# A nanobody against an Enterocloster core-binding domain

The starting design was a 118-residue nanobody set against the helices of a core-binding (CB) domain-containing protein from Enterocloster.

Target sequence: MIKEFVNYISSKEASDDTIKDYQLALNKIESDCNQDLNNISQDTLKEYIHRMKSAGLTLTTVKHRFYILLAYYKWAVASKYIDVNPVEGIMSEVDKWYAMA

Starting design: EVQLQESGGGLVQAGGSLRLSCAASGSISSNSFMGWYRQAPGKQREVVAVIIAGIIFGYVDSVKGRFTISRDNAKNTVYLQMNSLKPEDTAVYYCNVLYDDDGLREEWGKGTLVTVSS

Here is the predicted structure of the unmutated complex.
Amino acid sequence: MIKEFVNYISSKEASDDTIKDYQLALNKIESDCNQDLNNISQDTLKEYIHRMKSAGLTLTTVKHRFYILLAYYKWAVASKYIDVNPVEGIMSEVDKWYAMA
Amino acid sequence: EVQLQESGGGLVQAGGSLRLSCAASGSISSNSFMGWYRQAPGKQREVVAVIIAGIIFGYVDSVKGRFTISRDNAKNTVYLQMNSLKPEDTAVYYCNVLYDDDGLREEWGKGTLVTVSS
């Protein structure tokens, strides 16, 4: 579904750089979680945040990925590809989890 | 360097509406991420809504159906329309931008106070 999302943001006149960045981030997340984006659970995403923090990724990098995920999942729900947005409850807590270190 | 200035806060009765504005000074691309966070007294700052570059919108569920984020790219300004306000919405509201300028950067506004009375 990443290609369908990329086609959607292209139809919204996103720049070539924006399209490239979003596609790279989504492919990276799919690879890092070893799952199709539409099958990723909220618990898997919580574990992914902890792994990125442990690997030394900055909060800014993690937020950038999760904002792109939020856009993807909002589109996927609106397009009826999935029923539930797994990022929704996490976005409010990402800053807190990083501060706990 | 980008600087952010919020405006539009104030005192409002429960059930009322406010529109917050955040103007960015300096150069940011239309593909940056802008958002609104809020911090109530004694609580940690929480995300309210995010607008994603290229006119794509993302909301968190905590304010779904009541708040609307929008952006005017020509003015480098992001807005938060807040409807059906509740006393628990009382907080300082901060504008935030996430942008790439030889690396990812994050900047915050100084905040604007919203007080919702019962």

Numbering is sequential along each chain and follows no antibody scheme. All structures and binding effects here were predicted, and none is an experimental finding.

The binder's F33 in CDR1, V50 in CDR2 and L98 in CDR3 gathered around target Y67. On one side, CDR2 reached target I9, K12 and K74. On the other, CDR3 covered target T60 and H64, and binder E106 formed a salt bridge with target K63. Each trial altered the best design so far, called the parent sequence.

## The CDR2 and CDR3 flanks

The first trial, I52V with Y59F and E106L, probably left the binder holding the target far less tightly, by prediction. In the parent, I52 had touched target Y22 and A71, the Y59 backbone had hydrogen-bonded to target K74, and E106 had paired with target K63. Leucine could not supply that charge, but the variant had no reliable modelled placement, and no single change could be blamed.

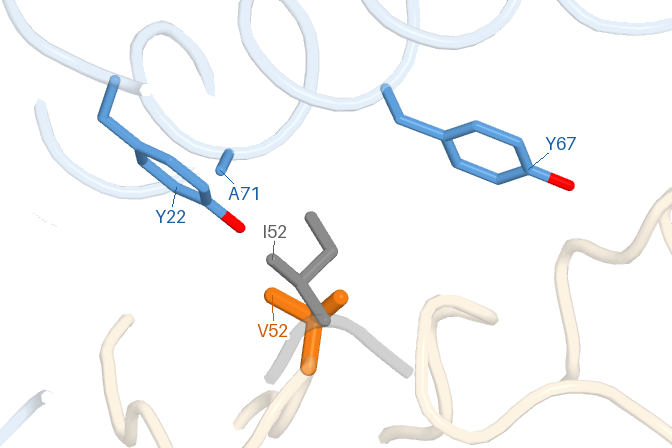
I52V, with the old side chain gray, the new one orange, and target Y22, Y67 and A71 blue. Dashes in these pictures mark polar contacts in a single prediction; the text follows the consensus of the predictions, so the two can differ.

With G58F, the binder was predicted to be tighter than the parent sequence, and the change was kept. This CDR2 glycine had only grazed target K74, whereas phenylalanine lay against target L70 and E88. The backbone of neighbouring F57 also gained a hydrogen bond to target K74. The ring plausibly covered surface that glycine had left bare.

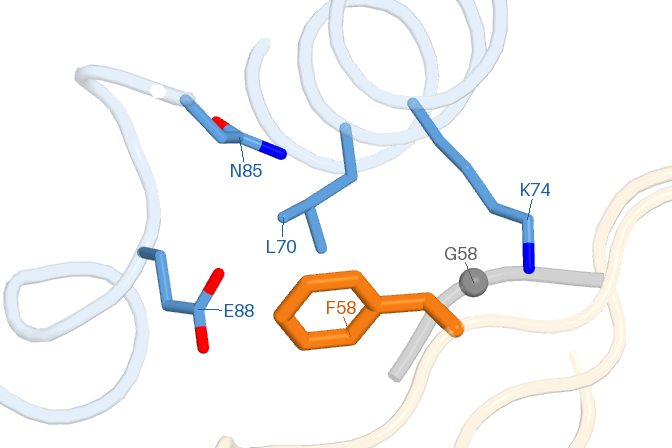
G58F beside target L70, K74, N85 and E88.

L104T was expected to be detrimental to binding and was dropped. Both side chains met target T60 and H64 from CDR3, so the contacts alone did not explain the loss. The smaller, more polar threonine may have buried that patch less effectively.

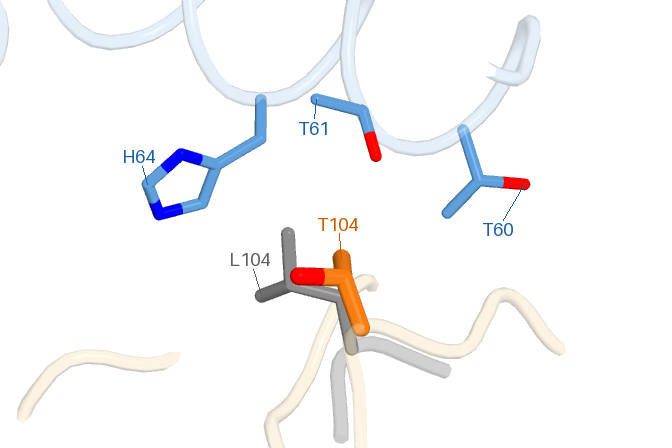
L104T with target T60, T61 and H64.

Together, I55T, L98E and E106P probably made modelled binding much weaker, and the parent stood. Binder I55 had rested on target I9 and K12, L98 on target T60, K63, H64 and Y67, and E106 on target K63. No dependable arrangement emerged for the variant. Burying a charge at 98, losing the salt bridge and constraining the backbone with proline were all possible costs.

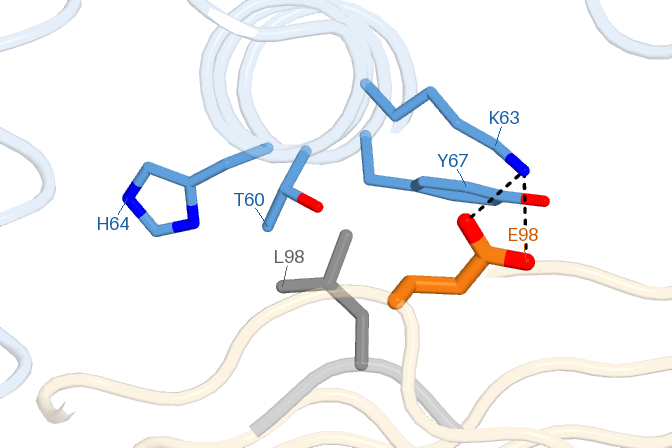
L98E among target T60, K63, H64 and Y67.

## The target's aromatic patches

Carrying F33W and I55L, the binder was predicted to be looser than the parent sequence, which was retained. Tryptophan kept target Y22 and Y67 but lost H64 and I68, while leucine in CDR2 kept target K12 and traded I9 for A14. The larger ring may have fitted poorly, although the two effects were not separated.

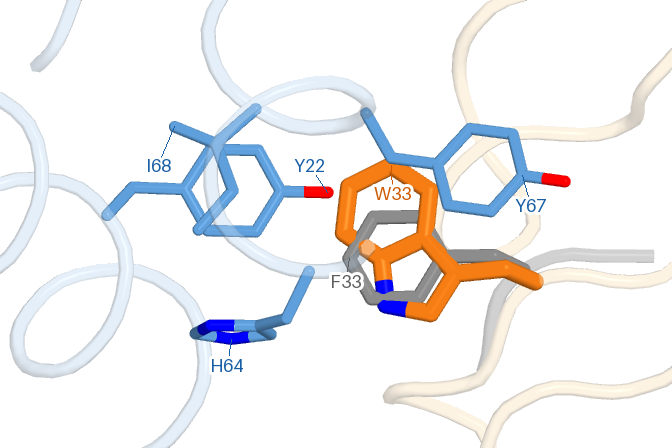
F33W near target Y22, H64, Y67 and I68.

I56F was computed to benefit binding and entered the parent sequence. In CDR2, isoleucine had touched target F5, A71 and K74; phenylalanine reached F5, Y8, I9, A71 and W75. Smaller shifts occurred elsewhere, but the likeliest explanation was that a broad, nonpolar ring suited this aromatic pocket.

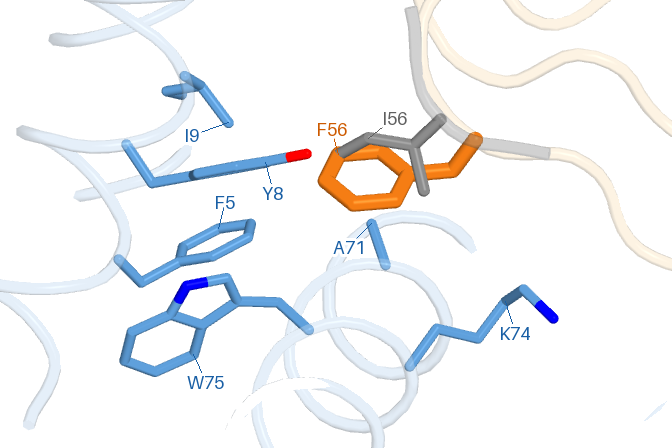
I56F among target F5, Y8, I9, A71, K74 and W75.

F56P probably left the modelled binder gripping far less tightly and was discarded. Proline touched only target Y8 and K74, giving up F5, I9, A71 and W75. Its compact ring presumably left the pocket largely empty and may also have strained the backbone.

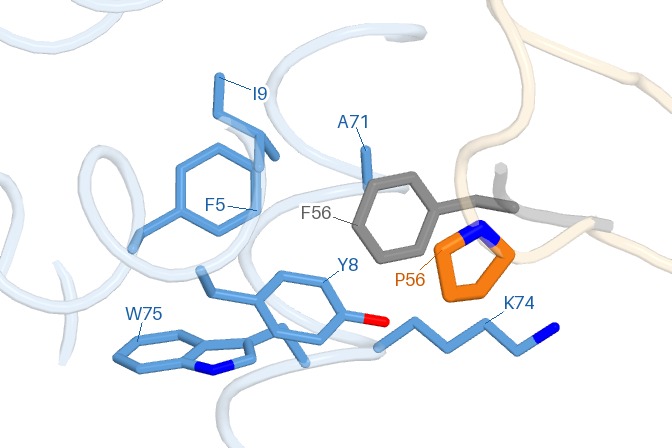
F56P with target F5, Y8, I9, A71, K74 and W75.

With N31S and I52V, predicted binding was looser than in the parent sequence, and neither was kept. In CDR1, serine still touched target T18 but lacked asparagine's hydrogen bond to target D21. Valine retained target Y22 and Y67 while exchanging L70 for A71. Shortening either side chain could have caused the loss.

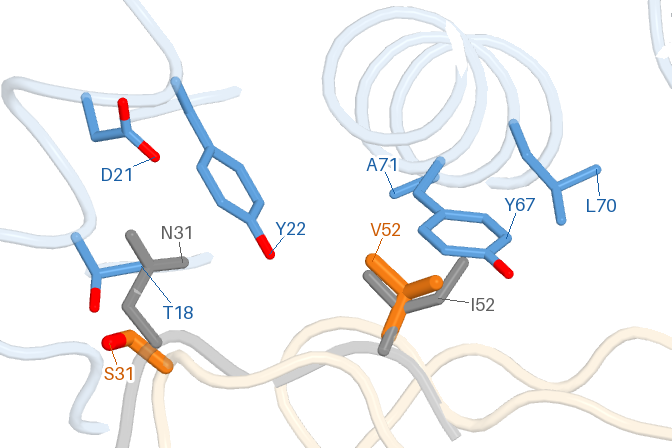
I52V and N31S near target T18, D21, Y22, Y67, L70 and A71.

## Along the target helix from T60 to K74

L104M was expected to be neutral for binding, so leucine stayed. In this comparison leucine touched target H64, and methionine touched both T60 and H64. Set beside the threonine result, this suggested that a fairly large nonpolar side chain mattered more than its exact shape.

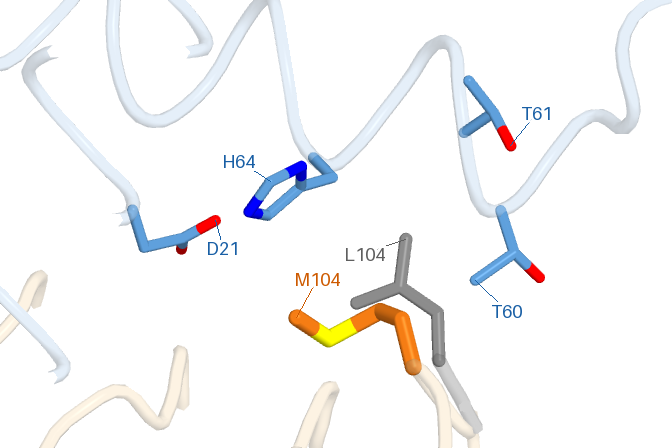
L104M beside target D21, T60, T61 and H64.

F33I, F58D and L98I together probably left computed binding about as tight as before, and the parent was unchanged. I33 kept target H64 and Y67 but lost Y22 and I68, and I98 lost target T60. D58 gave up target E88 and M91 while forming a salt bridge with K74. An even result could have concealed opposing effects.

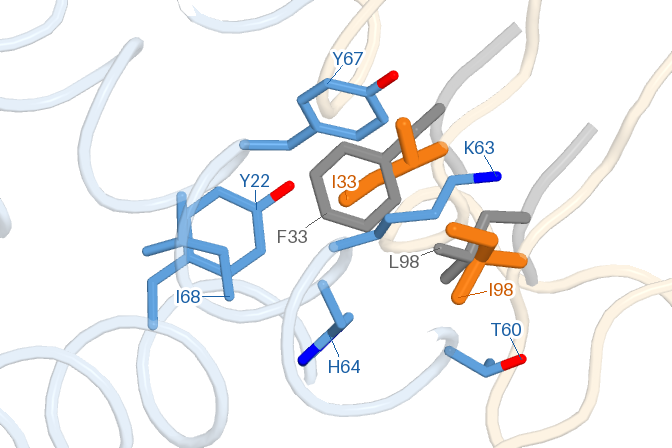
L98I and F33I with target Y22, T60, K63, H64, Y67 and I68.

With F58D alone, the binder was predicted to be on par with the parent sequence, and phenylalanine remained. Aspartate still met target L70, and its pairing with the positively charged target K74 may have repaid the lost ring contacts with E88 and M91.

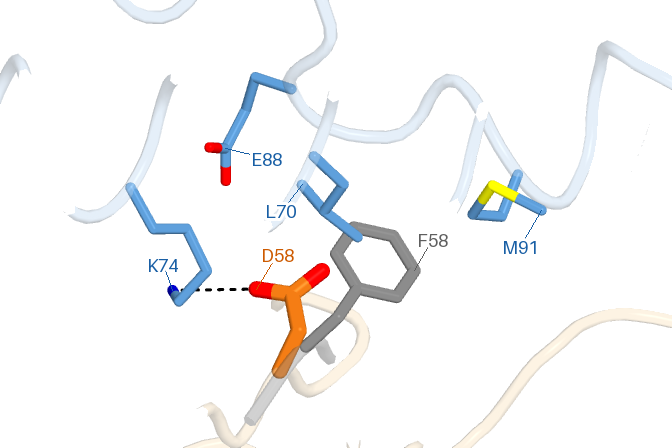
F58D near target L70, K74, E88 and M91.

The CDR2 changes I55F, F57L and F58W were modelled as neutral for binding and were not adopted. F55 kept target K12 but lost I9. L57 preserved the hydrogen bond to target K74, which came from the backbone and needed no particular side chain. W58 lay against target L70, M91 and S92 and hydrogen-bonded to E88, with no net gain for the set.

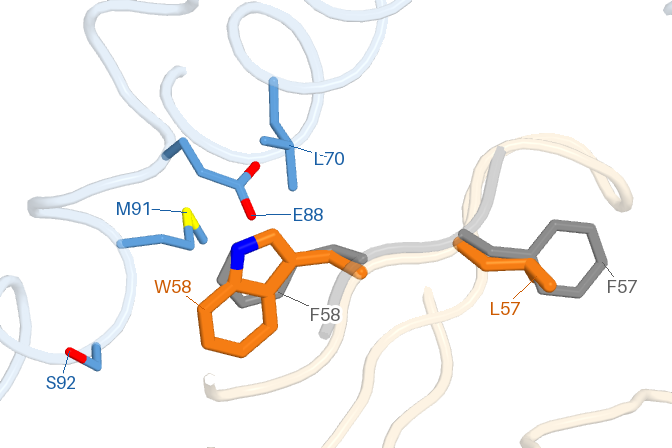
F58W and F57L beside target L70, E88, M91 and S92.

F33I with L98I probably tightened predicted binding, and both were carried forward. I33 held target H64 and Y67 while releasing Y22 and I68; I98 held target T60, K63 and H64 while releasing Y67. Binder A53 now reached target Y22, and E106 leaned on target T60. The branched side chains may have let the surfaces settle together better. The same pair had brought no gain alongside F58D, suggesting that an apparently neutral change could carry a cost in another setting.

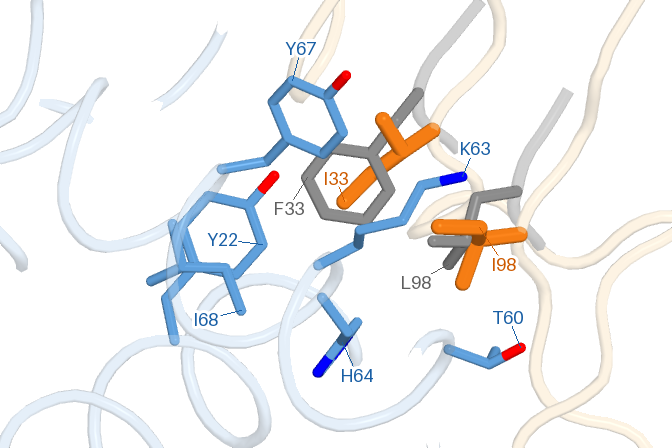
L98I and F33I among target Y22, T60, K63, H64, Y67 and I68.

## The rim of the interface

With I55W, the binder was expected to be looser than the parent sequence, so isoleucine stayed. Tryptophan kept target I9 but exchanged K12 for Y22. Binder I52 and A53 both lost target Y22, F56 lost target F5, and binder D61 approached the like-charged target E88. The bulky ring seemed to gain its contact at its neighbours' expense.

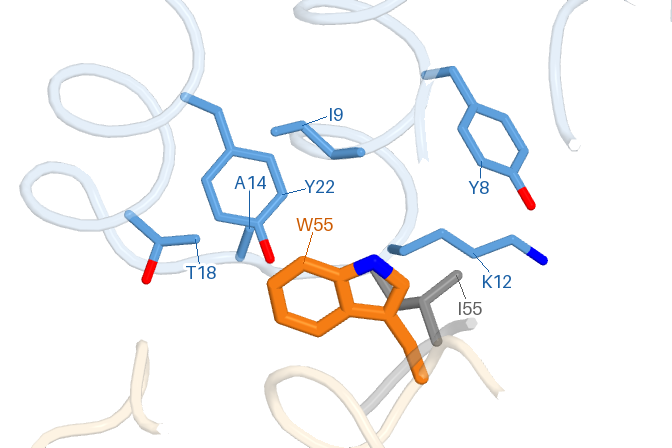
I55W near target Y8, I9, K12, A14, T18 and Y22.

R105K was predicted to be neutral for binding and was not retained. Both positively charged side chains merely brushed target T60 from CDR3. A contact between framework Q44 and target K96 disappeared without evident cost.

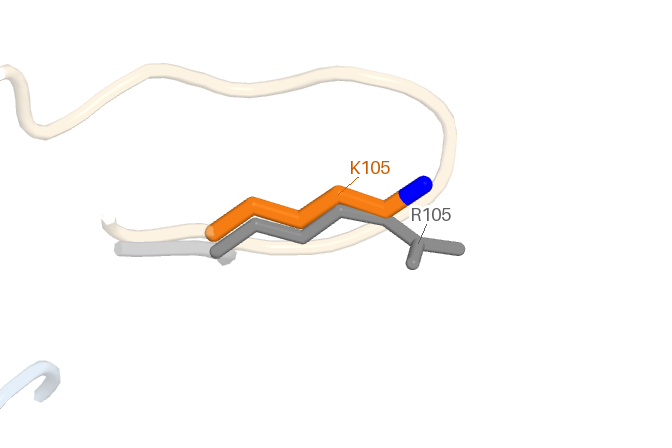
R105K, with no target residue near enough to be drawn.

Combining F58K, L104F and R105M probably weakened modelled binding, and the parent stood. K58 kept target L70 and formed a salt bridge with E88 but lost M91. Meanwhile, binder K64 lost its own bridge to target E88, so one charge pair merely replaced another. F104 lost target T60, E106 lost its hydrogen bond to that residue, and M105 remained peripheral. The cost could not be assigned to one change.

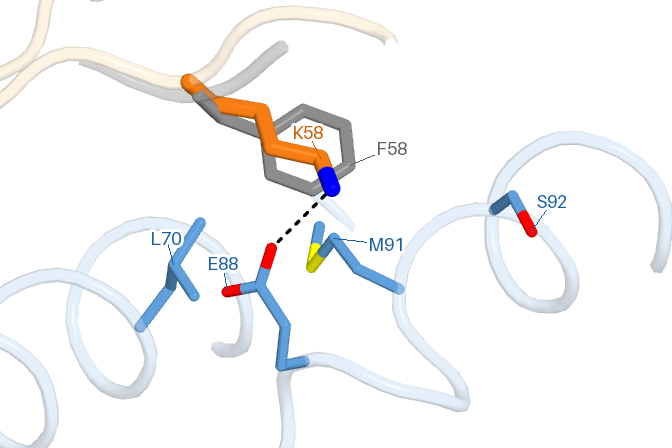
F58K beside target L70, E88, M91 and S92.

With D101G, computed binding was on par with the parent sequence, which went unchanged. Neither residue made lasting contact with the target, consistent with a CDR3 position whose side chain contributed little.

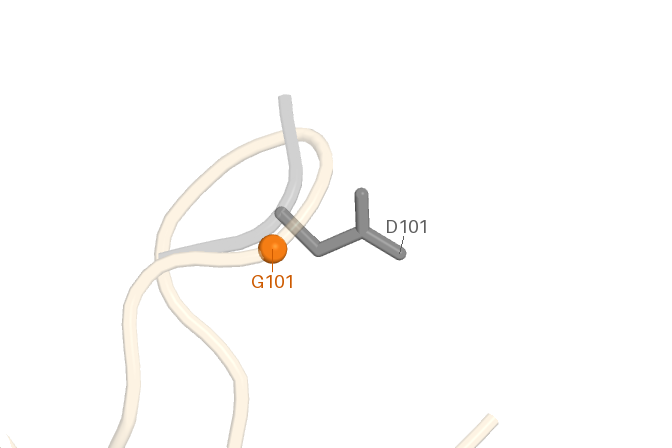
D101G, with no target residue close enough to show.

A53G, G54E and D100H were together predicted to benefit binding, and all were kept. In CDR3, H100 touched and hydrogen-bonded to target D21, where aspartate had made no stable contact. In CDR2, G53 largely withdrew from target Y22, and position 54 stayed clear of the target. Elsewhere, F58 gained target Y67 as framework Y37 lost its hydrogen bond there. Replacing an acid with a hydrogen-bond donor near target D21 was a plausible source of the gain, but was not tested alone.

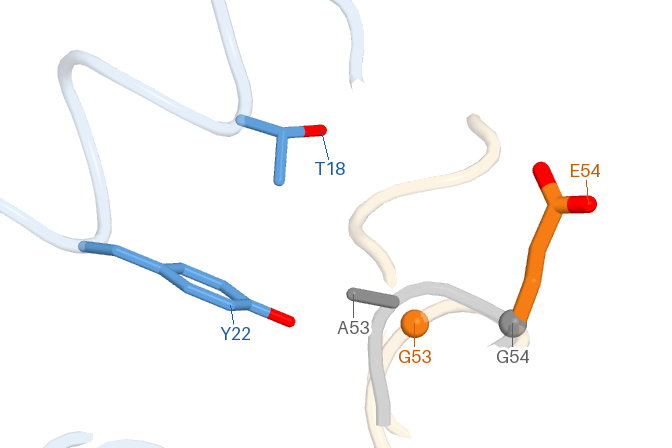
A53G and G54E near target T18 and Y22.

G53Y probably left the modelled binder holding just as tightly, and glycine stayed. Where glycine had skimmed target Y22, tyrosine met target T18, D21, Y22 and I68 and hydrogen-bonded to H64. However, I33 lost target H64, and F58 lost target Y67 and S92, which may have cancelled the additions.

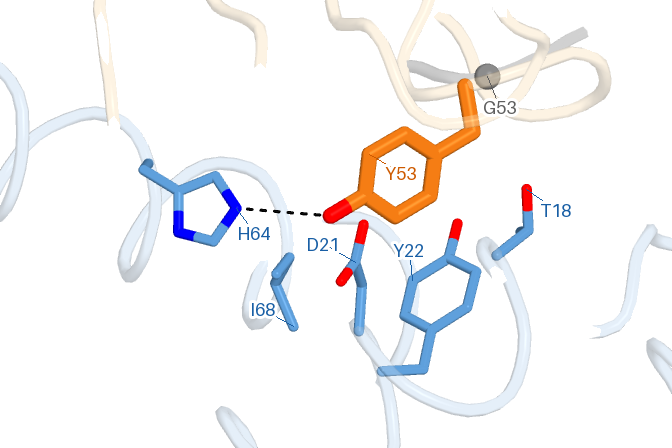
G53Y among target T18, D21, Y22, H64 and I68.

## The interface as a whole

The best design carried F33I, A53G, G54E, I56F, G58F, L98I and D100H. It was predicted to bind far better than the starting design, through a confidently modelled interface.

Final design: EVQLQESGGGLVQAGGSLRLSCAASGSISSNSIMGWYRQAPGKQREVVAVIIGEIFFFYVDSVKGRFTISRDNAKNTVYLQMNSLKPEDTAVYYCNVIYHDDGLREEWGKGTLVTVSS

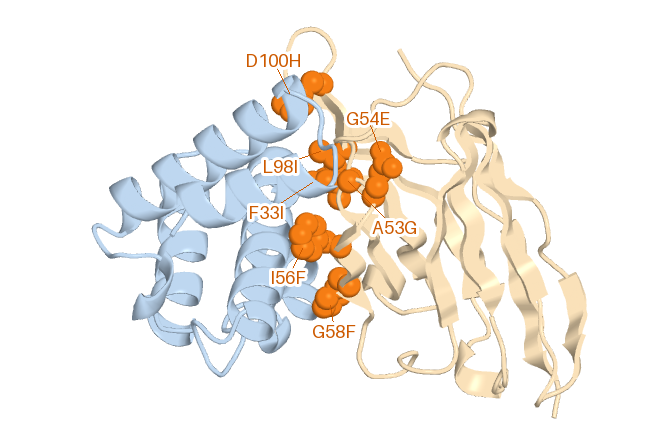
The final complex, with the target pale blue, the binder pale orange, and side chains that differ from the start as orange spheres.

The predictions favored a binder with phenylalanine at 56, in the pocket of target F5, Y8, I9 and A71, and another at 58 over target L70 and M91, although aspartate or tryptophan could stand in at 58 in some settings. They preferred paired isoleucines at 33 and 98 around target H64, and leucine or methionine at 104. Polar partners bordered this nonpolar centre in the best design, with Y37 and E106 facing target K63, K64 facing target E88, and H100 facing target D21.

The predictions argued against proline at 56, tryptophan at 55 and threonine at 104. Less certainly, because these changes came in groups, they discouraged enlarging 33, shortening 52, placing a charge at 98 or removing the acid at 106. Added contacts tended to bring no predicted gain when they displaced established ones nearby.